A phenylalanine and the glutamate beside it, one greasy and one charged, mark a largely helical site on a RimI-like ribosomal protein S18 acetylase from Aliidiomarina. The binder is a helical miniprotein of 76 residues. Every structure and outcome here is a model's prediction, and none has been checked by experiment.

Target sequence: MSPKLSTLHPLTEATPLDIPAIAALEFEYYAQESFSAGVFYQAIAQWPSPLWVVKEGQQLLGYALIGPGKDTQEAWIMAALVAHEGRGKGIGKALCQACIESASARGVRELKLTVAPDNQVAVGLYQQLGFTTVTIVADFFGPGEDRLLMSLAL

Starting binder: QSPGDRYLAEEMMRNPEFRRDYERVLRQRDELMRAIESGALSEEEAARGRAELRAALIEFAAKHPAIYLEAGRLNQ

Co-folded model of the target and the binder:
């Protein structure tokens, strides 16, 4: 069952043909801190959860990457990115809902993520979807770079 | 640091063409982001810049395809 679909922006599972576009979008927003293309290949080839993409025609509008946790009952949203052109279309919510539904369908009991506290749009979205803050990880990327660790019970 | 970061650093050291191409796309990306953040670009100019950057990155990946597969192997 496909998670909540827009008739204009269908949500699909990525294939390796999508990786150049995903990596390009990732580099645009994160530069040297980008996940490598190899991580996306591993996700498609080796990890149990789909790598979700939203496209409009040939244009990638967003993706969400789910990584495995410490055991089969835990998973992580490692990245959820919406291209500038995809903003304001509900794509971020649809991607996160797909992560939740696919994880639940596979028997995941806890879905986790980290997010910058000042990213109020993302924090608000995760709270709307039922995520709660478990703790604050101080200095995650260095002094003053705190992250919220958020979790959703499934 | 991810294992992909180690592969990137090694390729930068041993492949001058890869290094030049990588540094070029990084400069293009940084210049675009600075211009967007400063408000120097119209919405149309920003959209064109994003499309050009993404095309350049796809071309970079096509020219250096081993990066995708080699980084995956090195992560194991």
């Amino acid at each position: 069952m496909s998670p909540k679909l827009s008739t204009l922006h269908p949500l699909t599972e990525a294939t390796p043909l999508d990786i150049p576009a995903i990596a390009a979008l990732e580099f645009e927003y994160y530069a040297q801190e980008s996940f490598s293309a190899g991580v996306f290949y591993q996700a498609i080839a080796q990890w149990p959860s789909p790598l979700w993409v939203v496209k409009e025609g040939q244009q990638l509008l967003g993706y969400a990457l789910i990584g495995p946790g410490k055991d089969t009952q835990e998973a992580w949203i490692m990245a959820a990115l919406v291209a500038h052109e995809g903003r304001g279309k509900g794509i971020g919510k649809a991607l996160c809902q797909a992560c939740i539904e696919s994880a639940s369908a596979r028997g995941v009991r806890e879905l986790k993520l980290t997010v910058a506290p000042d990213n109020q749009v993302a924090v608000g979205l995760y709270q709307q979807l039922g995520f709660t803050t478990v703790t604050i990880v101080a200095d995650f990327f260095g002094p003053g770079e705190d992250r919220l660790l958020m979790s959703l019970a499934l | 640091q991810s294992p992909g970061d180690r592969y990137l650093a090694e390729e930068m050291m041993r492949n001058p063409e890869f290094r030049r191409d990588y540094e070029r796309v990084l400069r293009q990306r940084d210049e675009l982001m600075r211009a967007i953040e400063s408000g120097a670009l119209s919405e149309e100019e920003a959209a064109r810049g994003r499309a050009e950057l993404r095309a350049a990155l796809i071309e970079f990946a096509a020219k250096h395809p081993a990066i995708y597969l080699e980084a995956g192997r090195l992560n194991q």

The binder's second helix lies against the target's Phe27 and Glu28, while its third runs past Glu28, Ala24 and Pro20 toward Gln42. Each variant carries mutations in the binder and is compared with the parent sequence, the best design up to that point.

What does Asp5Tyr + Tyr22Met do, given that Asp5 only grazes the target's Gln32 and Tyr22 rests on its Phe27? Predicted affinity is much lower, and the variant cannot be placed reliably. Losing an aromatic partner for Phe27 may be responsible, but the two mutations cannot be judged separately.

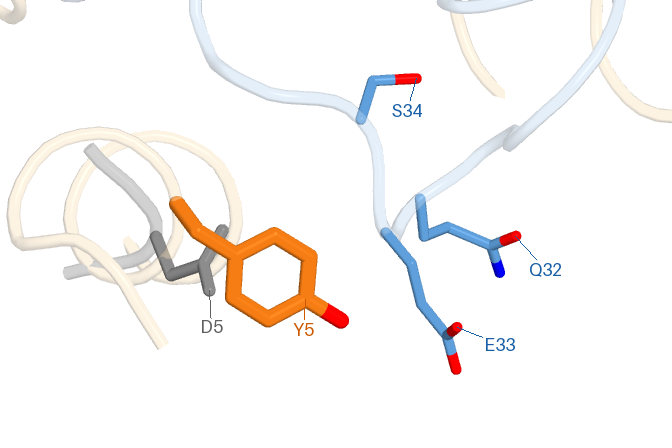
Asp5Tyr near the target's Gln32, Glu33 and Ser34, with the old side chain gray, the new one orange and target residues blue. Dashes in these pictures mark polar contacts in a single prediction; the text follows the consensus of the predictions, so the two can differ.

Tyr68 lies against the target's Ile19 and Ala37, so how does Tyr68Phe fare? Predicted affinity decreases, and the binding position becomes uncertain. Only a hydroxyl is removed, which suggests that the ring's polar tip matters, though the starting contacts do not show why.

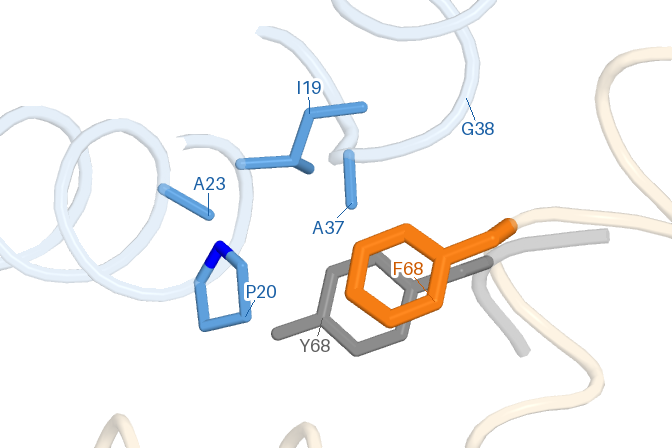
Tyr68Phe with the target's Ile19, Pro20, Ala23, Ala37 and Gly38.

What follows from Asp5Glu + Ile58Val, where Asp5 brushes the target's Gln32 and Ile58 meets its Pro20? The variant has lower predicted affinity and no dependable pose. The shorter valine may cover the proline less well, although the mutation at position 5 could also contribute.

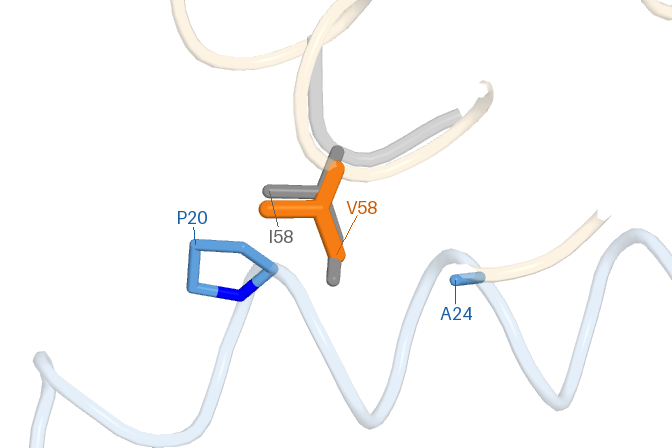
Ile58Val beside the target's Pro20 and Ala24.

How does Leu26Met affect a position that touches the target's Phe27 and Gln32? Predicted affinity decreases sharply, and no clear binding arrangement emerges. Both side chains are hydrophobic, so leucine's branched, less flexible shape may be what suits the phenylalanine.

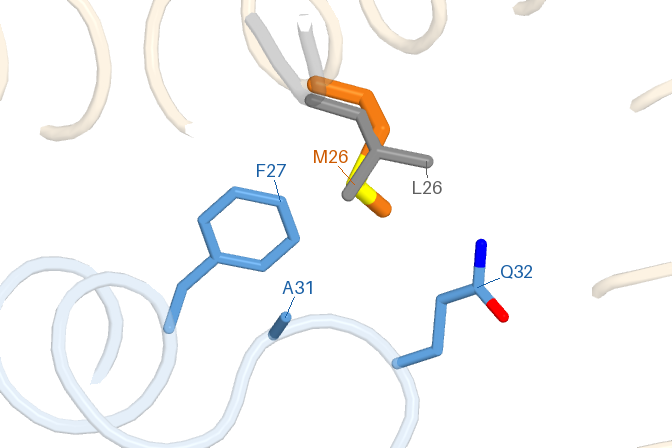
Leu26Met near the target's Phe27, Ala31 and Gln32.

Arg50 forms a salt bridge with the target's Glu28 and leans on its His84; what happens with Arg50Asn? Predicted affinity is far lower, with the pose left in doubt. Asparagine is short and neutral, so it probably supplies neither the reach nor the charge that this acidic patch favors.

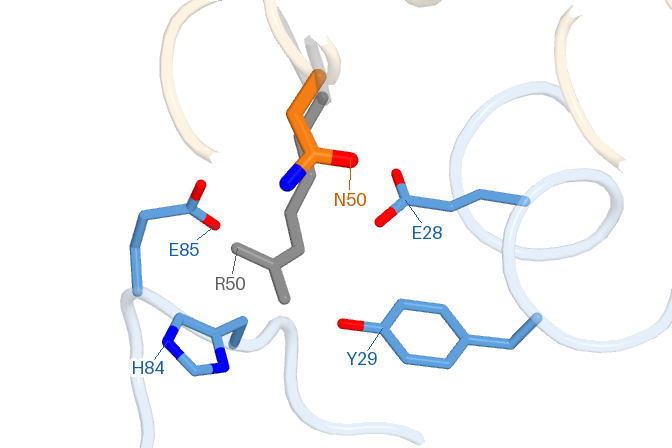
Arg50Asn, laid onto the parent's pose, with the target's Glu28, Tyr29, His84 and Glu85.

What does Asn75Asp do at a position that hydrogen-bonds to the target's Gln42? Predicted affinity decreases. The binder shifts, and the aspartate finds no lasting partner. An amide can both donate and accept hydrogen bonds, whereas a carboxylate only accepts and is costlier to pull from water, and either difference could explain the loss.

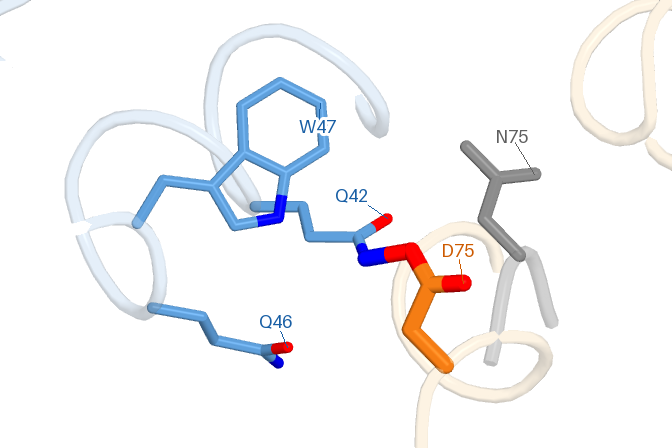
Asn75Asp, with the old binder laid onto the new pose, near the target's Gln42, Gln46 and Trp47.

With Leu57 resting on the target's Ala24 and Phe27, what is the effect of Leu57Ala? Predicted affinity is essentially unchanged, and the starting binder remains the parent sequence. The alanine keeps only the Ala24 contact, but the pose moves and the binder's Ile58 also reaches Ala24, perhaps making up for the lost bulk.

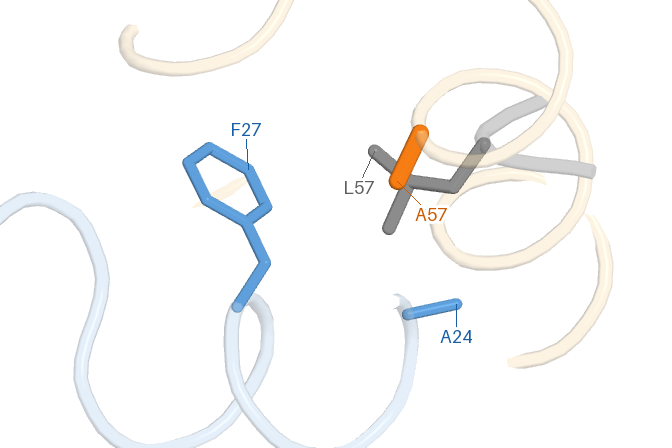
Leu57Ala beside the target's Ala24 and Phe27.

Ala61, on the third helix, has no consistent contact with the target, so what comes of Ala61Phe? Predicted affinity is higher, and this variant becomes the parent sequence. The ring settles among the target's Pro20, Ala23, Ala24, Phe27 and Ala37, apparently filling a hydrophobic hollow floored by small side chains. Nearby, the binder's Arg54 gains contact with the target's Ala24 and Leu25, while its Val25 and Arg29 leave the target's Phe27.

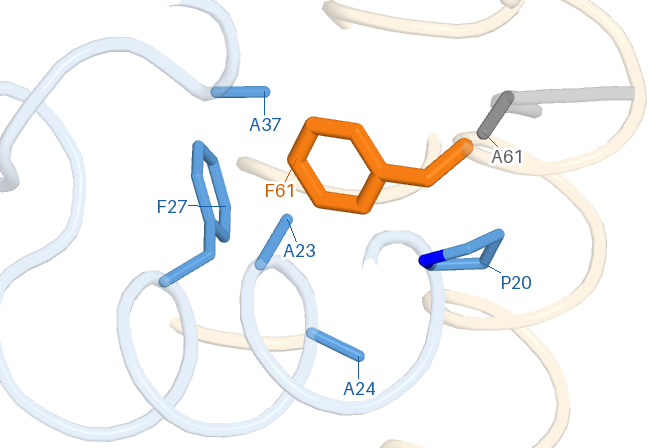
Ala61Phe among the target's Pro20, Ala23, Ala24, Phe27 and Ala37.

What about Phe61Glu + Arg73Tyr, which replaces the ring in that hollow along with an arginine that makes no regular target contact? Predicted affinity decreases steeply. The pose shifts, the glutamate only skims the target's Pro20, Ala23 and Ala24, and Tyr73 stays unengaged. A charge on a nonpolar surface is the likelier cause, though it is not tested alone.

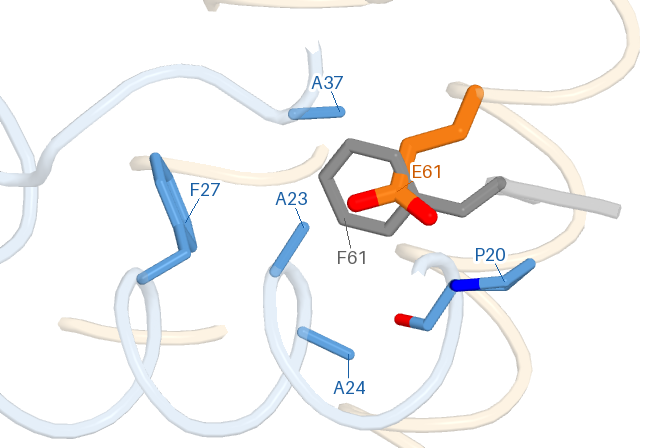
Phe61Glu with the target's Pro20, Ala23, Ala24, Phe27 and Ala37.

How does Arg50Tyr fare, when the parent's arginine pairs with the target's Glu28 and touches its His84? Predicted affinity is lower. Tyrosine lies against both residues but forms no salt bridge, and the binder's Leu53 loses touch with Glu28. As with asparagine, a neutral side chain seems unable to stand in for the arginine.

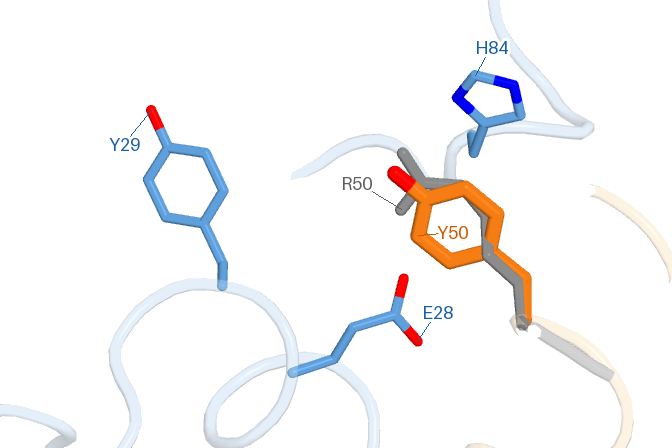
Arg50Tyr near the target's Glu28, Tyr29 and His84.

Leu57 now touches the target's Ala24, Phe27 and Glu28; what does Leu57His change? Predicted affinity stays about level, and the parent sequence is retained. Histidine meets the target's Ala23, Ala24 and Phe27, while neighboring contacts are both gained and lost. Taken with the alanine variant, this suggests a position that is central but tolerant.

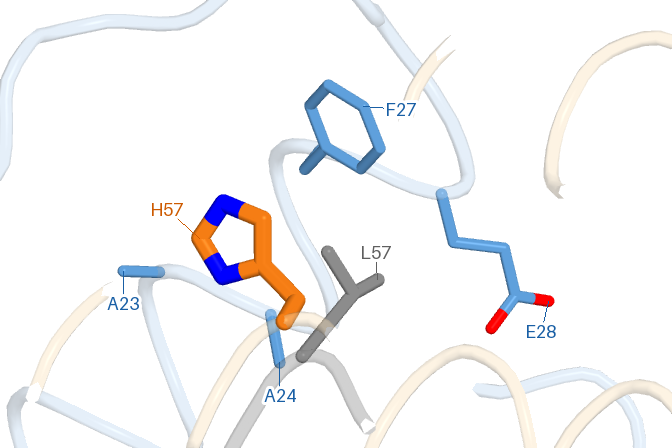
Leu57His with the target's Ala23, Ala24, Phe27 and Glu28.

What happens with Leu69Gln, at a position that sits against the target's Tyr41? Predicted affinity increases, and the mutation joins Ala61Phe in the parent sequence. Glutamine touches the same tyrosine, so the contacts do not explain the gain. A polar tip may simply be more comfortable at a partly exposed edge.

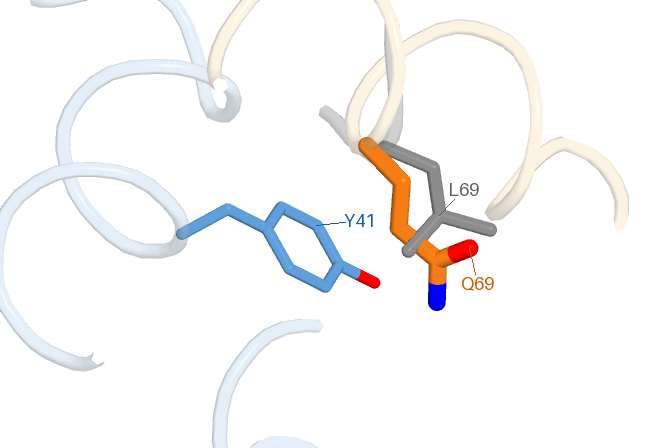
Leu69Gln beside the target's Tyr41.

Next door, Tyr68 now rests on the target's Ala37 and Tyr41, so what does Tyr68Gln do? The result is lower predicted affinity. Glutamine touches the target's Ile19 and Ala37 but not Tyr41, and the binder's Phe61 loses its contact with Ala37. Since phenylalanine also falls short here, the position seems to favor ring and hydroxyl together.

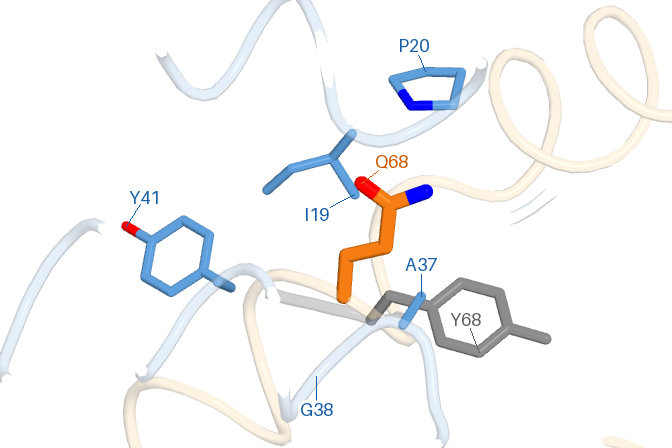
Tyr68Gln among the target's Ile19, Pro20, Ala37, Gly38 and Tyr41.

Arg54 touches the target's Ala24 and forms salt bridges with its Glu28 and Glu85; what is the effect of Arg54Gln? Predicted affinity is much lower. Glutamine still lies against Ala24 and hydrogen-bonds to its backbone and to Glu28, but both salt bridges are gone. Neutral hydrogen bonds appear to be a poor substitute for a positive charge between two carboxylates.

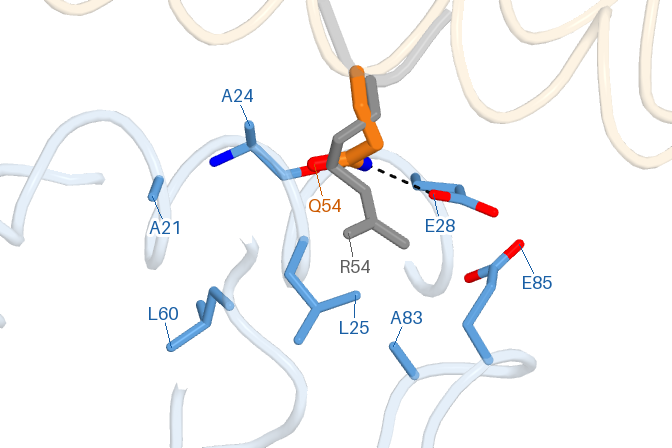
Arg54Gln with the target's Ala21, Ala24, Leu25, Glu28, Leu60, Ala83 and Glu85.

What comes of Arg50Glu + Ile58Tyr, with Arg50 engaging the target's Glu28 and His84, and Ile58 covering its Pro20 and Ala21? Predicted affinity decreases greatly. Tyr58 keeps the isoleucine's partners, while Glu50 hydrogen-bonds to the target's His84 but sits close to its Glu28. Repulsion in place of a salt bridge would fit the other variants at position 50, although the tyrosine may share the blame.

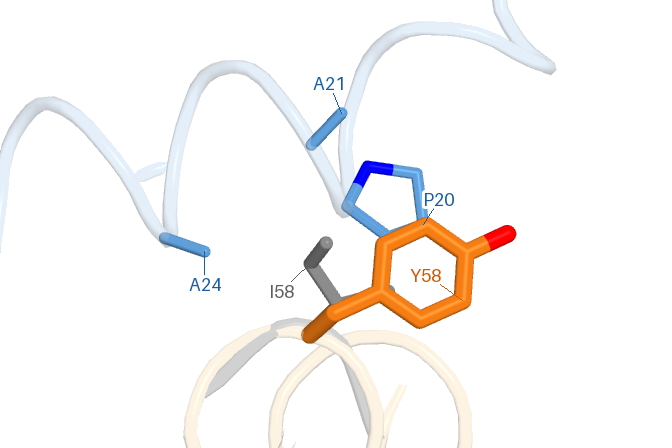
Ile58Tyr beside the target's Pro20, Ala21 and Ala24.

How does Phe61Trp + Gln76Asp fare, given that Phe61 occupies the hydrophobic hollow and the terminal Gln76 touches the target's Gln46? This variant has far lower predicted affinity. Tryptophan retains the target's Pro20, Ala23 and Ala37 but loses Ala24 and Phe27, and the aspartate only brushes its Gln42 and Gln46. The larger ring may fit the hollow poorly, but either mutation could account for the drop.

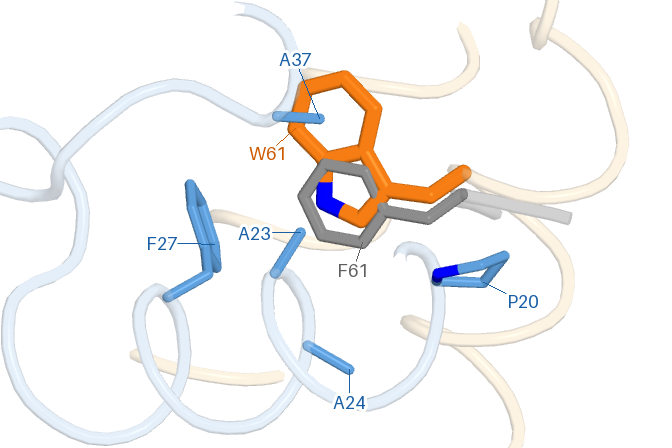
Phe61Trp with the target's Pro20, Ala23, Ala24, Phe27 and Ala37.

Gly72 makes only glancing contact with the target's Gly38, Gln42 and Gln46, so what does Gly72Leu bring? Predicted affinity decreases. Leucine presses against the target's Gly38, Val39 and Gln42, but the binder's Gln76 loses contact with the target's Gln46. The added bulk may hold the end of the helix away from the surface.

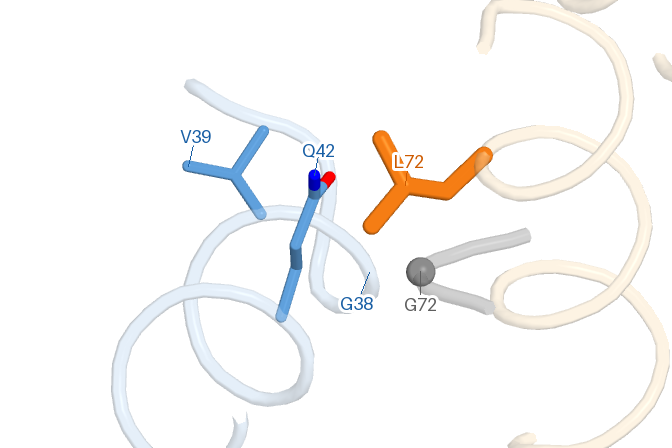
Gly72Leu against the target's Gly38, Val39 and Gln42.

What does Met33Tyr + Pro65Ala do, where Met33 just reaches the target's Glu28 and Pro65 just reaches its Tyr41? Predicted affinity is higher, and both mutations enter the parent sequence. Tyr33 lies against Glu28 and hydrogen-bonds to it, Ala65 remains peripheral, and the backbone of the binder's Asn75 gains a hydrogen bond to the target's Gln42. The tyrosine is a plausible contributor, but removing the proline could also let the third helix sit better, and neither is tested alone.

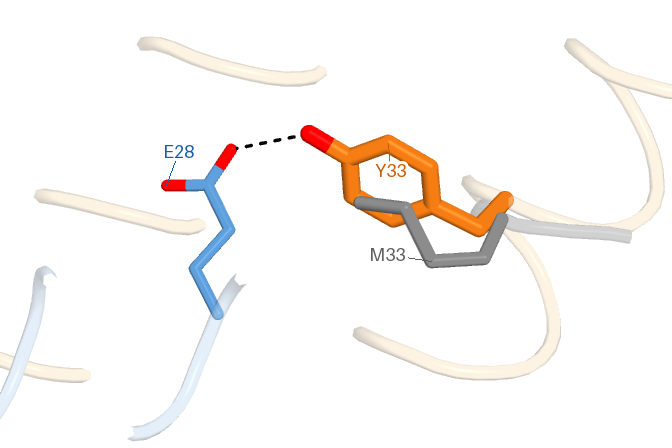
Met33Tyr beside the target's Glu28.

With Tyr22 resting on the target's Phe27, how does Tyr22Trp compare? Predicted affinity hardly changes, so the parent sequence stands. Tryptophan meets the same phenylalanine, while the binder's Val25 loses contact with it. The larger ring may merely trade one contact for another.

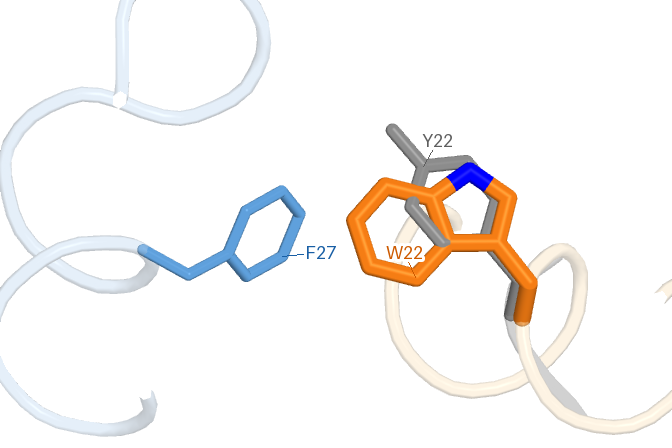
Tyr22Trp beside the target's Phe27.

The best design overall carries Met33Tyr + Ala61Phe + Pro65Ala + Leu69Gln. Its predicted affinity is far higher than that of the starting binder, and its interface is modelled with confidence.

Final binder: QSPGDRYLAEEMMRNPEFRRDYERVLRQRDELYRAIESGALSEEEAARGRAELRAALIEFFAKHAAIYQEAGRLNQ

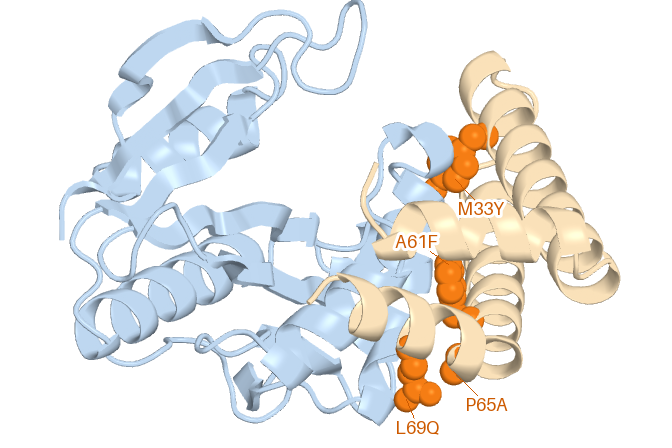
The final complex, with the target pale blue, the binder pale orange and the side chains that differ from the start shown as orange spheres.

What, then, does this target want from a binder? The predictions favor a phenylalanine at binder position 61, in the hollow formed by the target's Pro20, Ala23, Ala24, Phe27 and Ala37. Around it, the binder's Tyr22, Val25 and Leu26 cover the target's Phe27, and Ile58 covers its Pro20 and Ala21. Position 26 prefers leucine to methionine, whereas position 22 accepts tryptophan and position 57 tolerates alanine or histidine.

At the target's Glu28, His84 and Glu85, the predictions favor long, positive side chains. The binder's Arg54 bridges both glutamates, and Arg50 outperforms each replacement tried, although in the final design it engages His84 rather than Glu28. The binder's Arg29 and Tyr33 add hydrogen bonds to Glu28. Toward the target's Tyr41, Gln42 and Gln46, the preferred binder residues are tyrosine at 68, glutamine at 69, glycine at 72 and asparagine at 75.

The predictions argue against removing either arginine at 50 or 54, stripping Tyr68 of its ring or hydroxyl, adding bulk at 72 and placing an acid at 75. Glutamate or tryptophan at 61 also looks unfavorable, though each is seen only alongside a second mutation.